Reshaping a minibinder against a Peribacillus HicB family antitoxin

A phenylalanine projected from one helix of the target, and binder side chains gathered around its ring. That target was a type II toxin-antitoxin system HicB family antitoxin from Peribacillus, possibly a single domain of it, and the binder was a helical protein of 67 residues.

Target sequence: MPIYQFYALIEPRDDSFFVKFPDIESCFTEGTTLSEAVNLAEETLGVYLSFCEDERAEIPKASPLNQMEVIQGTSLVLVQVNTDHFKGRT

Starting binder sequence: MREDRYEVFIELKDIFKKVLKALDDDGDVNEEAIEEFEEKAKEILEEYGIAFKSIFQFFFNYLEKKL

Predicted complex (target, then binder):
């Protein structure tokens, strides 16, 4: 299945929003608005997962919400990507 | 606008795959493929900043494991 769902943790900063995926330590980004930060997180996740599919690299398991640590001052967003959108044209 | 950045992410992935293939094909480092990747990475970081840093970090670590 080329559709994945991972929770992203959003940490507000002074003039930006930092986003990371707790289940994927190498997947993070930052945007100047909340909307942009979420969009960038979706794109970063999609390229990462698409590359993993192309190379048959291991993809971390997505944790369910009840396993997420509650961190004050942050927000959780469920990010869904379809890796077919990141495969380019054939 | 979002579609343009989307294409940049895909292009970067495709260039990096060229680097991996060059290592596999002849056992030697293909300097042209690495130079292309480095030039594109520099352009992206200057234009888009930290948004791409994690993906570059991932690609570099993946390459290191191949060597």

The phenylalanine was the target's Phe51. The binder's first and third helices met around it and extended along the same target helix toward Leu40 and Glu43. The first helix also reached the target's His85 and Phe86, while the third lay beside a strand carrying the target's Phe28 and Thr29.

All structures and binding effects described here were computed, and only experiments could confirm them. Each candidate was made by replacing binder residues in the reference, the best design up to that point, and was then compared with it.

Candidate 1. Lys13 to Met, Phe16 to Leu and Phe58 to Arg were together predicted to be damaging. In the reference, Lys13 of the first helix lay along the target's Val47, Ser50 and Phe51, hydrogen bonded to Ser50 and the Phe86 backbone, and formed a salt bridge with Asp54. Binder residues Phe16 and Phe58 flanked the target's Phe51, with Phe58 also reaching Ser26 and Tyr48. Methionine lacks lysine's charged tip, and arginine brings charge to an aromatic patch, so either could have hurt. The candidate could not be placed reliably on the target, and the starting design remained the reference.

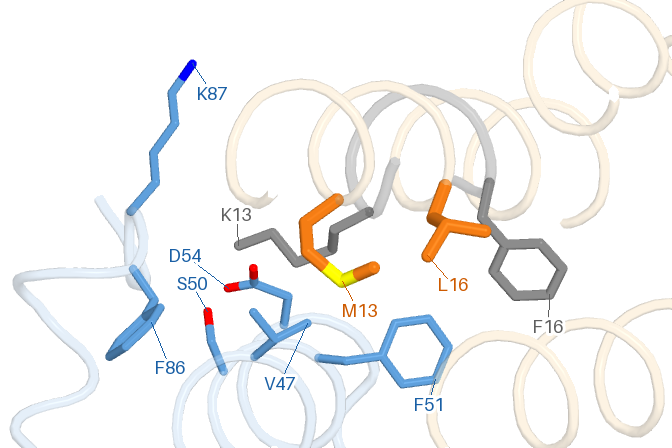
Lys13 to Met and Phe16 to Leu near the target's Ser50, Phe51 and Asp54, with old side chains gray, new ones orange and target residues blue. The close-ups each come from a single predicted structure, whose polar contacts are dashed; only those that persist from model to model count as bonds in the text.

Candidate 2. With Lys13 to Asn, Phe16 to Ile and Gln57 to Leu, predicted binding was weaker. Asparagine is neutral and probably too short to reproduce lysine's links to the target's Ser50 and Asp54, while isoleucine offers Phe51 a smaller, branched surface. Gln57, on the binder's third helix, had only grazed the target's Phe28. No dependable arrangement of the complex emerged, so the cause stayed uncertain, and the replacements were dropped.

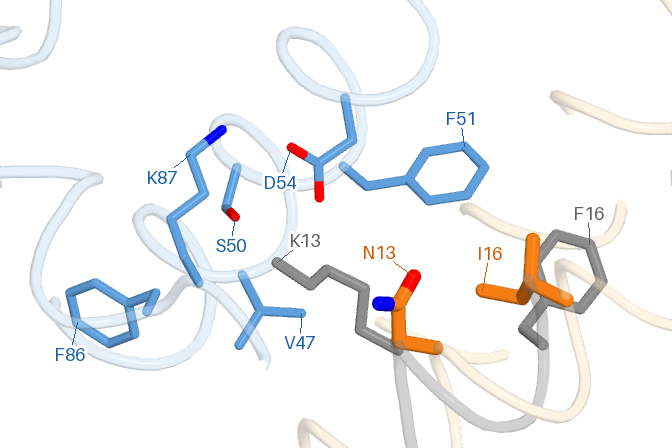
Lys13 to Asn and Phe16 to Ile beside the target's Val47, Ser50, Phe51 and Asp54.

Candidate 3. Tyr62 to Leu, made alone, gave a predicted loss. The tyrosine, late in the third helix, had rested against the target's Phe51. Leucine is hydrophobic too, but shorter and without a flat face, which suggested that this position needed the reach or shape of a ring. Its own contacts could not be judged because the binding geometry was uncertain. Tyr62 was kept.

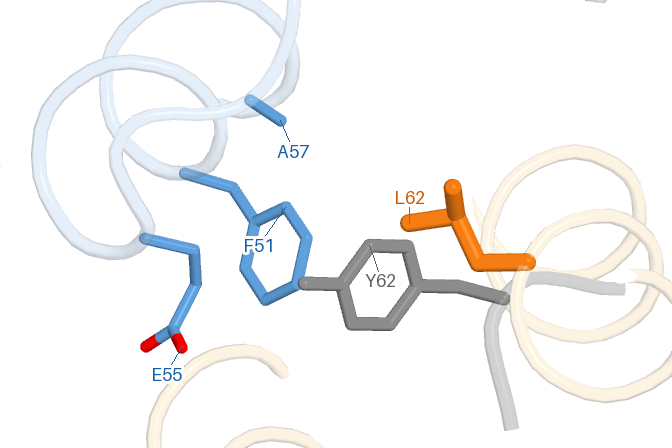
Tyr62 to Leu near the target's Phe51, Glu55 and Ala57.

Candidate 4. Ile50 to Lys, Ser54 to Trp and Phe58 to Lys left the binder less likely to bind, by the model. All lay in the third helix, where Ile50 had brushed the target's Glu30 and Ser54 had nestled against the target's Phe28, hydrogen bonding to its backbone. Tryptophan may have been too bulky for that close approach, and lysine at 58 removed a ring from beside the target's Tyr48 and Phe51. The model found no convincing placement to test either idea, and the reference stood.

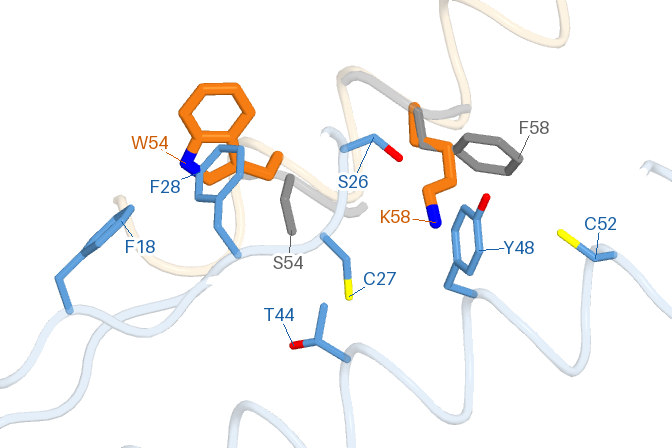
Ser54 to Trp and Phe58 to Lys, laid onto the earlier design's pose, near the target's Ser26, Phe28 and Tyr48.

Candidate 5. Tyr6 to Arg was predicted to be advantageous. In the first helix, the tyrosine had leaned on the target's His85 and Phe86 and hydrogen bonded to the His85 backbone. Arginine kept contact with both residues but lacked that bond here. Elsewhere, the binder's Phe9 lost the target's Thr44, and its Ala51 lost the target's Thr29 and Leu40. Arginine can stack against rings, and its charge may have suited this acidic target, but the contacts did not explain the gain. This candidate became the reference.

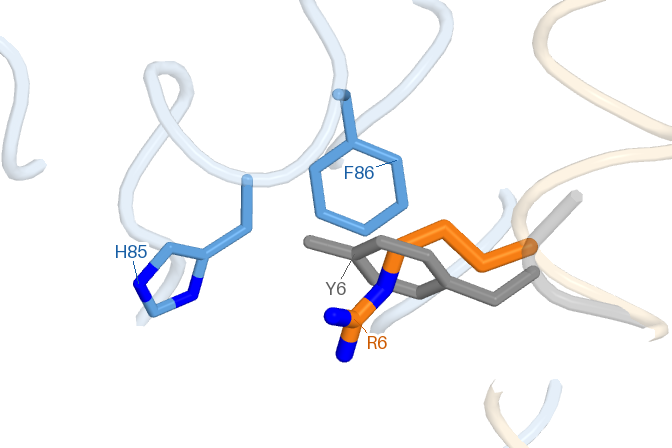
Tyr6 to Arg beside the target's His85 and Phe86.

Candidate 6. Arg5 to Pro was predicted to be tolerated, with no clear change either way. Arg5 had touched the target's Leu40 and formed a salt bridge with Glu43, whereas proline retained only Leu40. The binder's Arg6 took up a salt bridge with Glu43, and its Phe9 regained the target's Thr44, which may have compensated. Proline is also more easily accommodated near the start of a helix than in its middle. The reference kept Arg5.

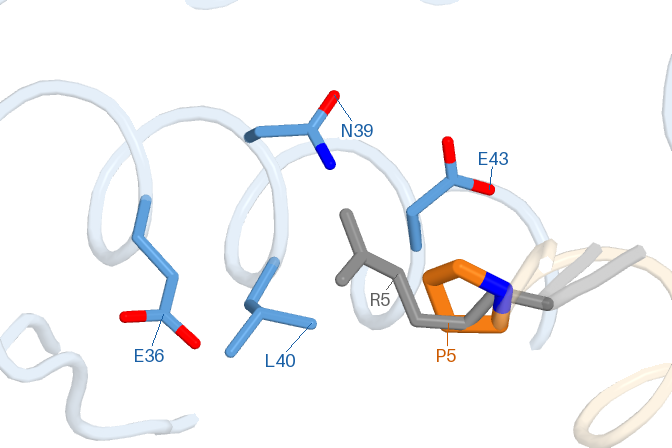
Arg5 to Pro near the target's Glu36, Leu40 and Glu43.

Candidate 7. Ile50 to Asn brought a large predicted gain. In the current reference, the isoleucine lay against the target's Phe28, Thr29 and Glu30, while asparagine made no lasting contact with the target. However, the neighboring binder residue Ala51 recovered its backbone hydrogen bond to Thr29 and its contact with Leu40, and the binder's Phe9 again met Thr44. Removing a branched side chain may have let the start of the third helix settle against the target's strand. Asn50 was carried forward in the new reference.

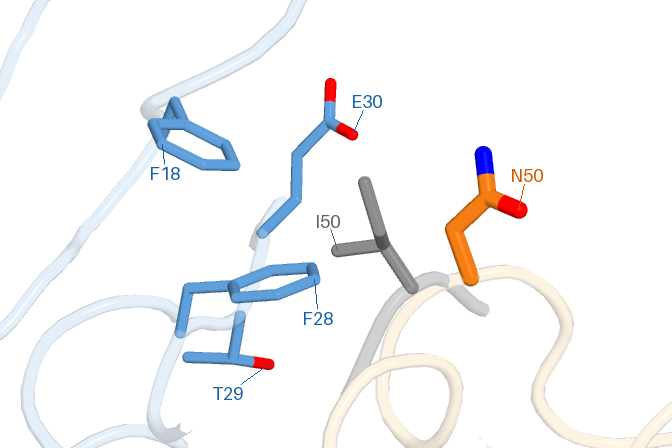
Ile50 to Asn beside the target's Phe28, Thr29 and Glu30.

Candidate 8. Glu7 to Gln, Phe58 to Tyr and Phe59 to His were predicted to be very harmful as a set. Glu7 had no persistent target partner, but both binder phenylalanines had touched the target's Phe51, and Phe58 also met Ser26 and Tyr48. The replacements at 58 and 59 kept rings while adding polar atoms, which are costly to bury without hydrogen bonding partners. That was only a plausible cause, since the complex could not be modelled with confidence. None was retained.

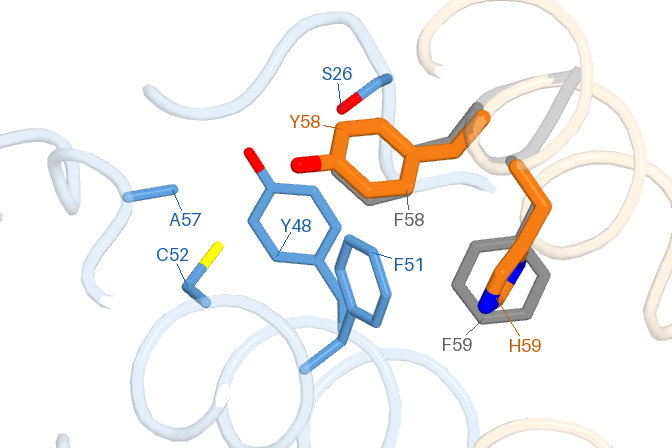
Phe58 to Tyr and Phe59 to His near the target's Ser26, Tyr48 and Phe51.

Candidate 9. Predicted binding was weaker after Asn50 to Asp. Neither side chain held a stable contact with the target, but the binder's Phe9 lost the target's Leu40, its Lys53 lost Phe28, and its Ser54 lost Cys27. Aspartate has nearly the shape of asparagine, so the likely difference was its negative charge, which the target's nearby Glu30 may have repelled. Asn50 stayed.

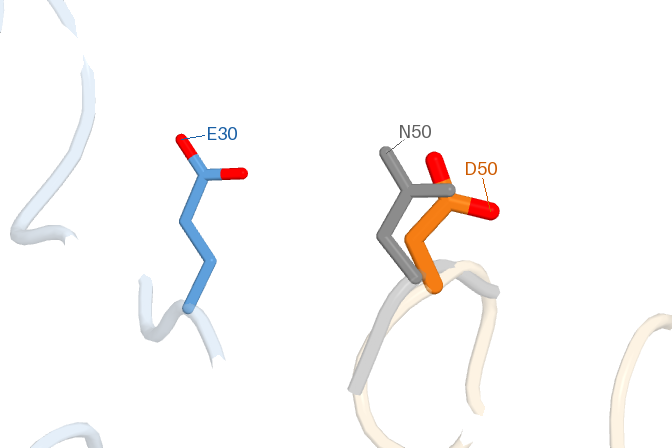
Asn50 to Asp near the target's Glu30.

Candidate 10. Arg5 to Met was predicted to be damaging. In this reference, Arg5 formed salt bridges with the target's Glu36 and Glu43 and rested on Leu40, which methionine only skimmed. The binder's Arg6 again paired with Glu43, this time without evening the outcome. Lost charge alone could not be the explanation, because proline had been tolerated in an earlier reference. Proline had kept its contact with Leu40, however, and the arginine it replaced had not been paired with Glu36. Arg5 was retained.

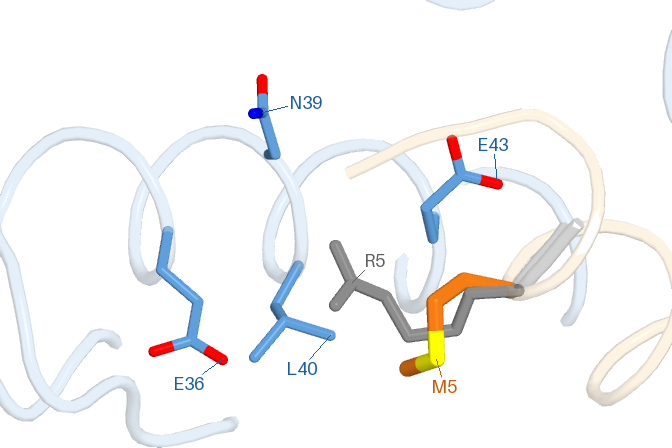
Arg5 to Met near the target's Glu36, Leu40 and Glu43.

Candidate 11. Leu20 to Ala made the design far less likely to bind, by the model. From the first helix, leucine had reached the target's Phe51 and Glu55, and alanine reached neither. Shortening the side chain probably uncovered an edge of the hydrophobic enclosure around Phe51. The reference kept its leucine.

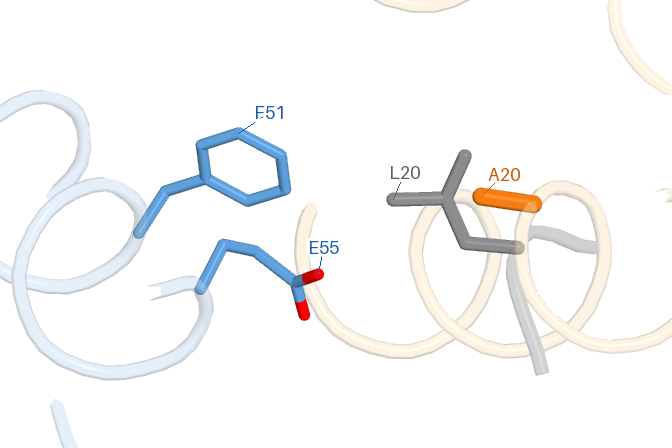
Leu20 to Ala beside the target's Phe51 and Glu55.

Candidate 12. Phe16 to Tyr produced a large predicted loss. Both rings touched the target's Phe51, so the contacts alone did not account for it. The only chemical difference was a hydroxyl group, which may have been crowded or buried without a partner in this nonpolar cluster. The replacement was discarded.

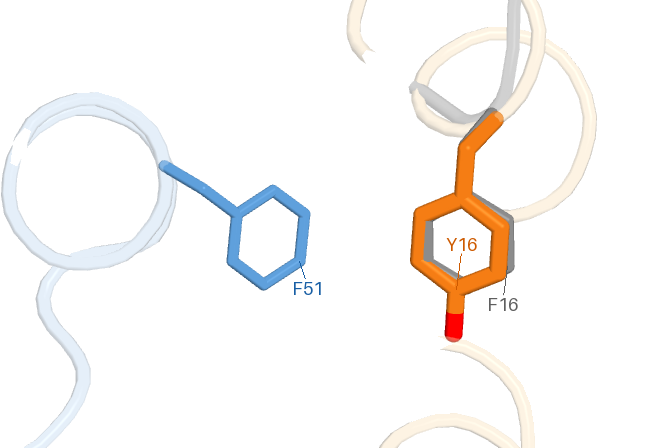
Phe16 to Tyr against the target's Phe51.

Candidate 13. For Lys13 to Met, Ala51 to Tyr and Lys53 to Glu, predicted binding was much weaker. Met13 still touched the target's Phe51 but lost lysine's links to Val47, Ser50, Asp54 and Phe86. The binder's Tyr51 kept the target's Leu40 and hydrogen bonded to Glu43, but gave up the backbone bond to Thr29. Glu53 lost the target's Phe28 and added negative charge near an acidic surface. New contacts from the binder's Gln57 to Phe28 and Tyr62 to Ala57 apparently did not make up for these losses. No single replacement could be blamed, and the reference was unchanged.

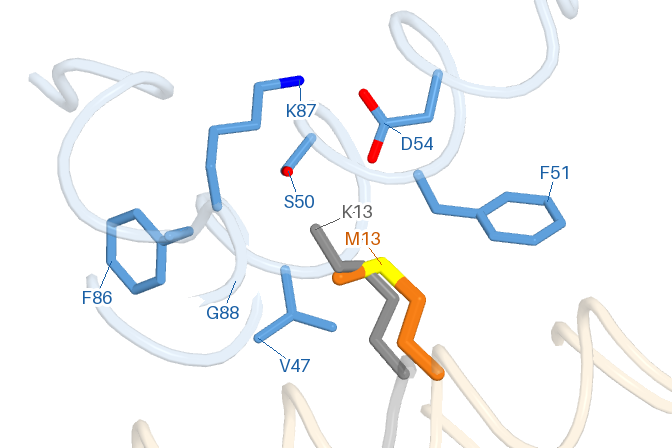
Lys13 to Met among the target's Val47, Ser50, Phe51, Asp54 and Phe86.

Candidate 14. Phe9 to Leu, Phe16 to Met and Ile55 to Leu were jointly predicted to be helpful. Phe9 had spanned the target's Leu40, Glu43, Thr44 and Val47, while Leu9 touched only Val47. On the third helix, Leu55 extended isoleucine's contact with Val47 to the target's Thr44 and Tyr48, perhaps using room that the ring had vacated. Met16, flexible and nonpolar, stayed against the target's Phe51. The binder's Ile10 gained the target's Lys87, although binder residues Lys13, Lys53 and Ser54 lost contact with Val47, Phe28 and Cys27, respectively. Its Asp14 and Asp24 also drew near like charges on the target's Asp54 and Glu55. Better interlocking was a plausible reason for the gain, which belonged to the whole set. All three replacements entered the reference.

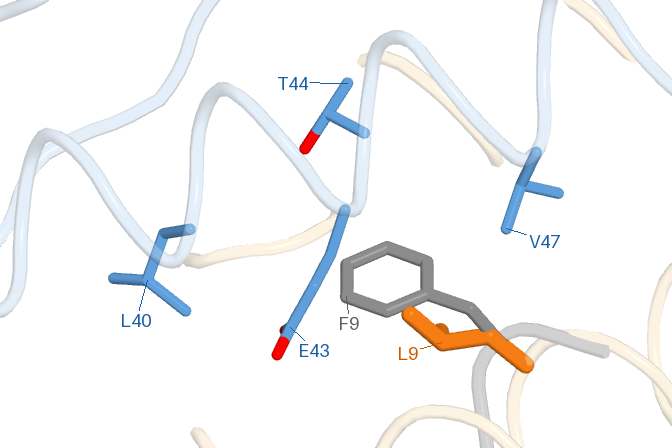
Phe9 to Leu beside the target's Leu40, Glu43, Thr44 and Val47.

Candidate 15. Ile15 to Thr, Lys42 to Met and Ala51 to Lys were predicted to be harmless but no improvement. Binder positions 15 and 42, in the first and second helices, stayed out of regular contact with the target. Lys51 preserved the backbone bond to the target's Thr29 and the contact with Leu40, and added a salt bridge with Glu36. The binder's Asp24 also moved away from the target's Glu55. Exposed salt bridges often contribute little because water competes for the charges, though the other replacements could have masked a benefit. The set was not adopted.

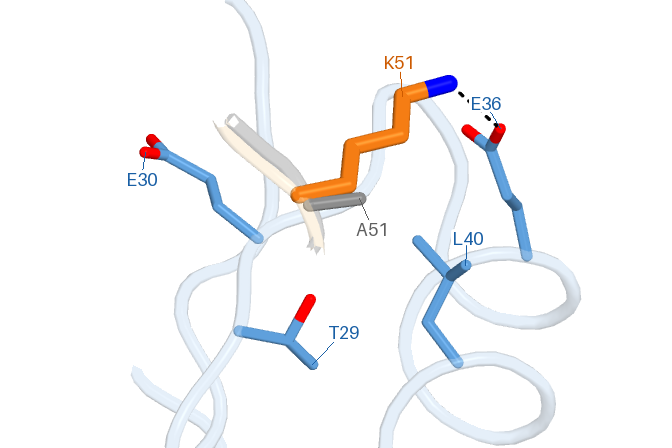
Ala51 to Lys near the target's Thr29, Glu36 and Leu40.

Candidate 16. Asp26 to Asn left predicted binding essentially unchanged. Neither residue, at the far end of the first helix, engaged the target, so this charge was probably too distant to matter. The reference kept Asp26.

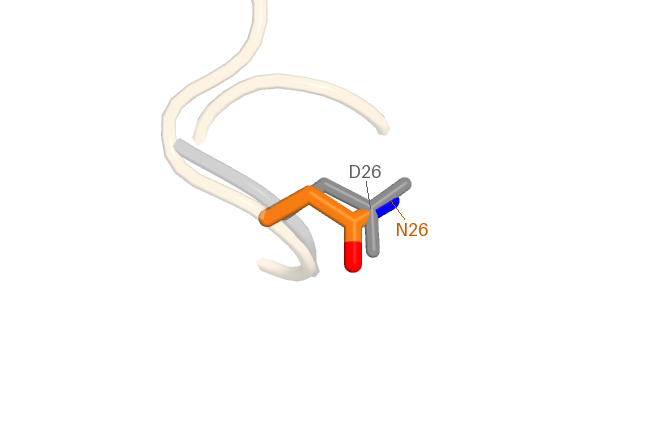
Asp26 to Asn, with no target residue close enough to be drawn.

The best design overall was candidate 14, which carried Tyr6 to Arg, Phe9 to Leu, Phe16 to Met, Ile50 to Asn and Ile55 to Leu. Its predicted binding was far stronger than that of the starting design, and its interface was modelled with confidence.

Final binder sequence: MREDRREVLIELKDIMKKVLKALDDDGDVNEEAIEEFEEKAKEILEEYGNAFKSLFQFFFNYLEKKL

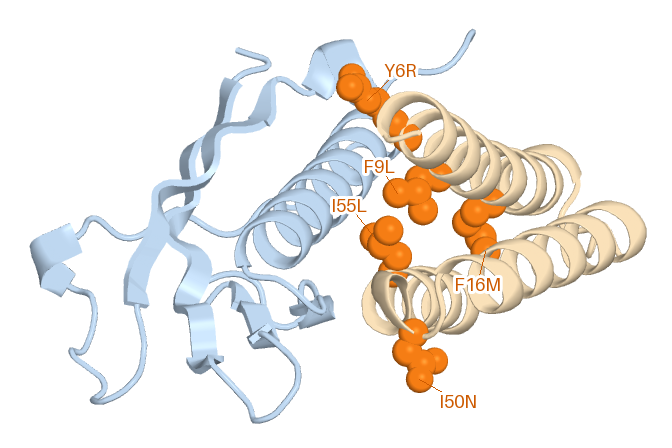
The whole final complex, with the target pale blue, the binder pale orange and side chains that differ from the start as orange spheres.

Above all, the predictions favored a close, largely nonpolar enclosure of the target's Phe51, built from binder residues Met16, Leu20, Phe58, Phe59 and Tyr62. They disfavored shortening Leu20, removing the ring at 62 or adding a hydroxyl at 16. Polar or charged replacements at 58 and 59 also fared poorly, though only in combinations. Next to this cluster, leucines at binder positions 9 and 55, introduced together with Met16, suited the surface around the target's Val47.

At the rim, the predictions favored positive side chains: the binder's Arg5 toward the target's Glu43, Arg6 against His85 and Phe86, and Lys13 and Lys17 toward Asp54. Every candidate lacking Lys13 was a predicted loss, although each had other replacements, and Lys17 was never varied. Along the target's Phe28 and Thr29, the favored arrangement kept backbone hydrogen bonds from the binder's Ala51 and Ser54, with a small, neutral, polar asparagine at binder position 50 rather than a branched hydrophobic residue or a negative charge.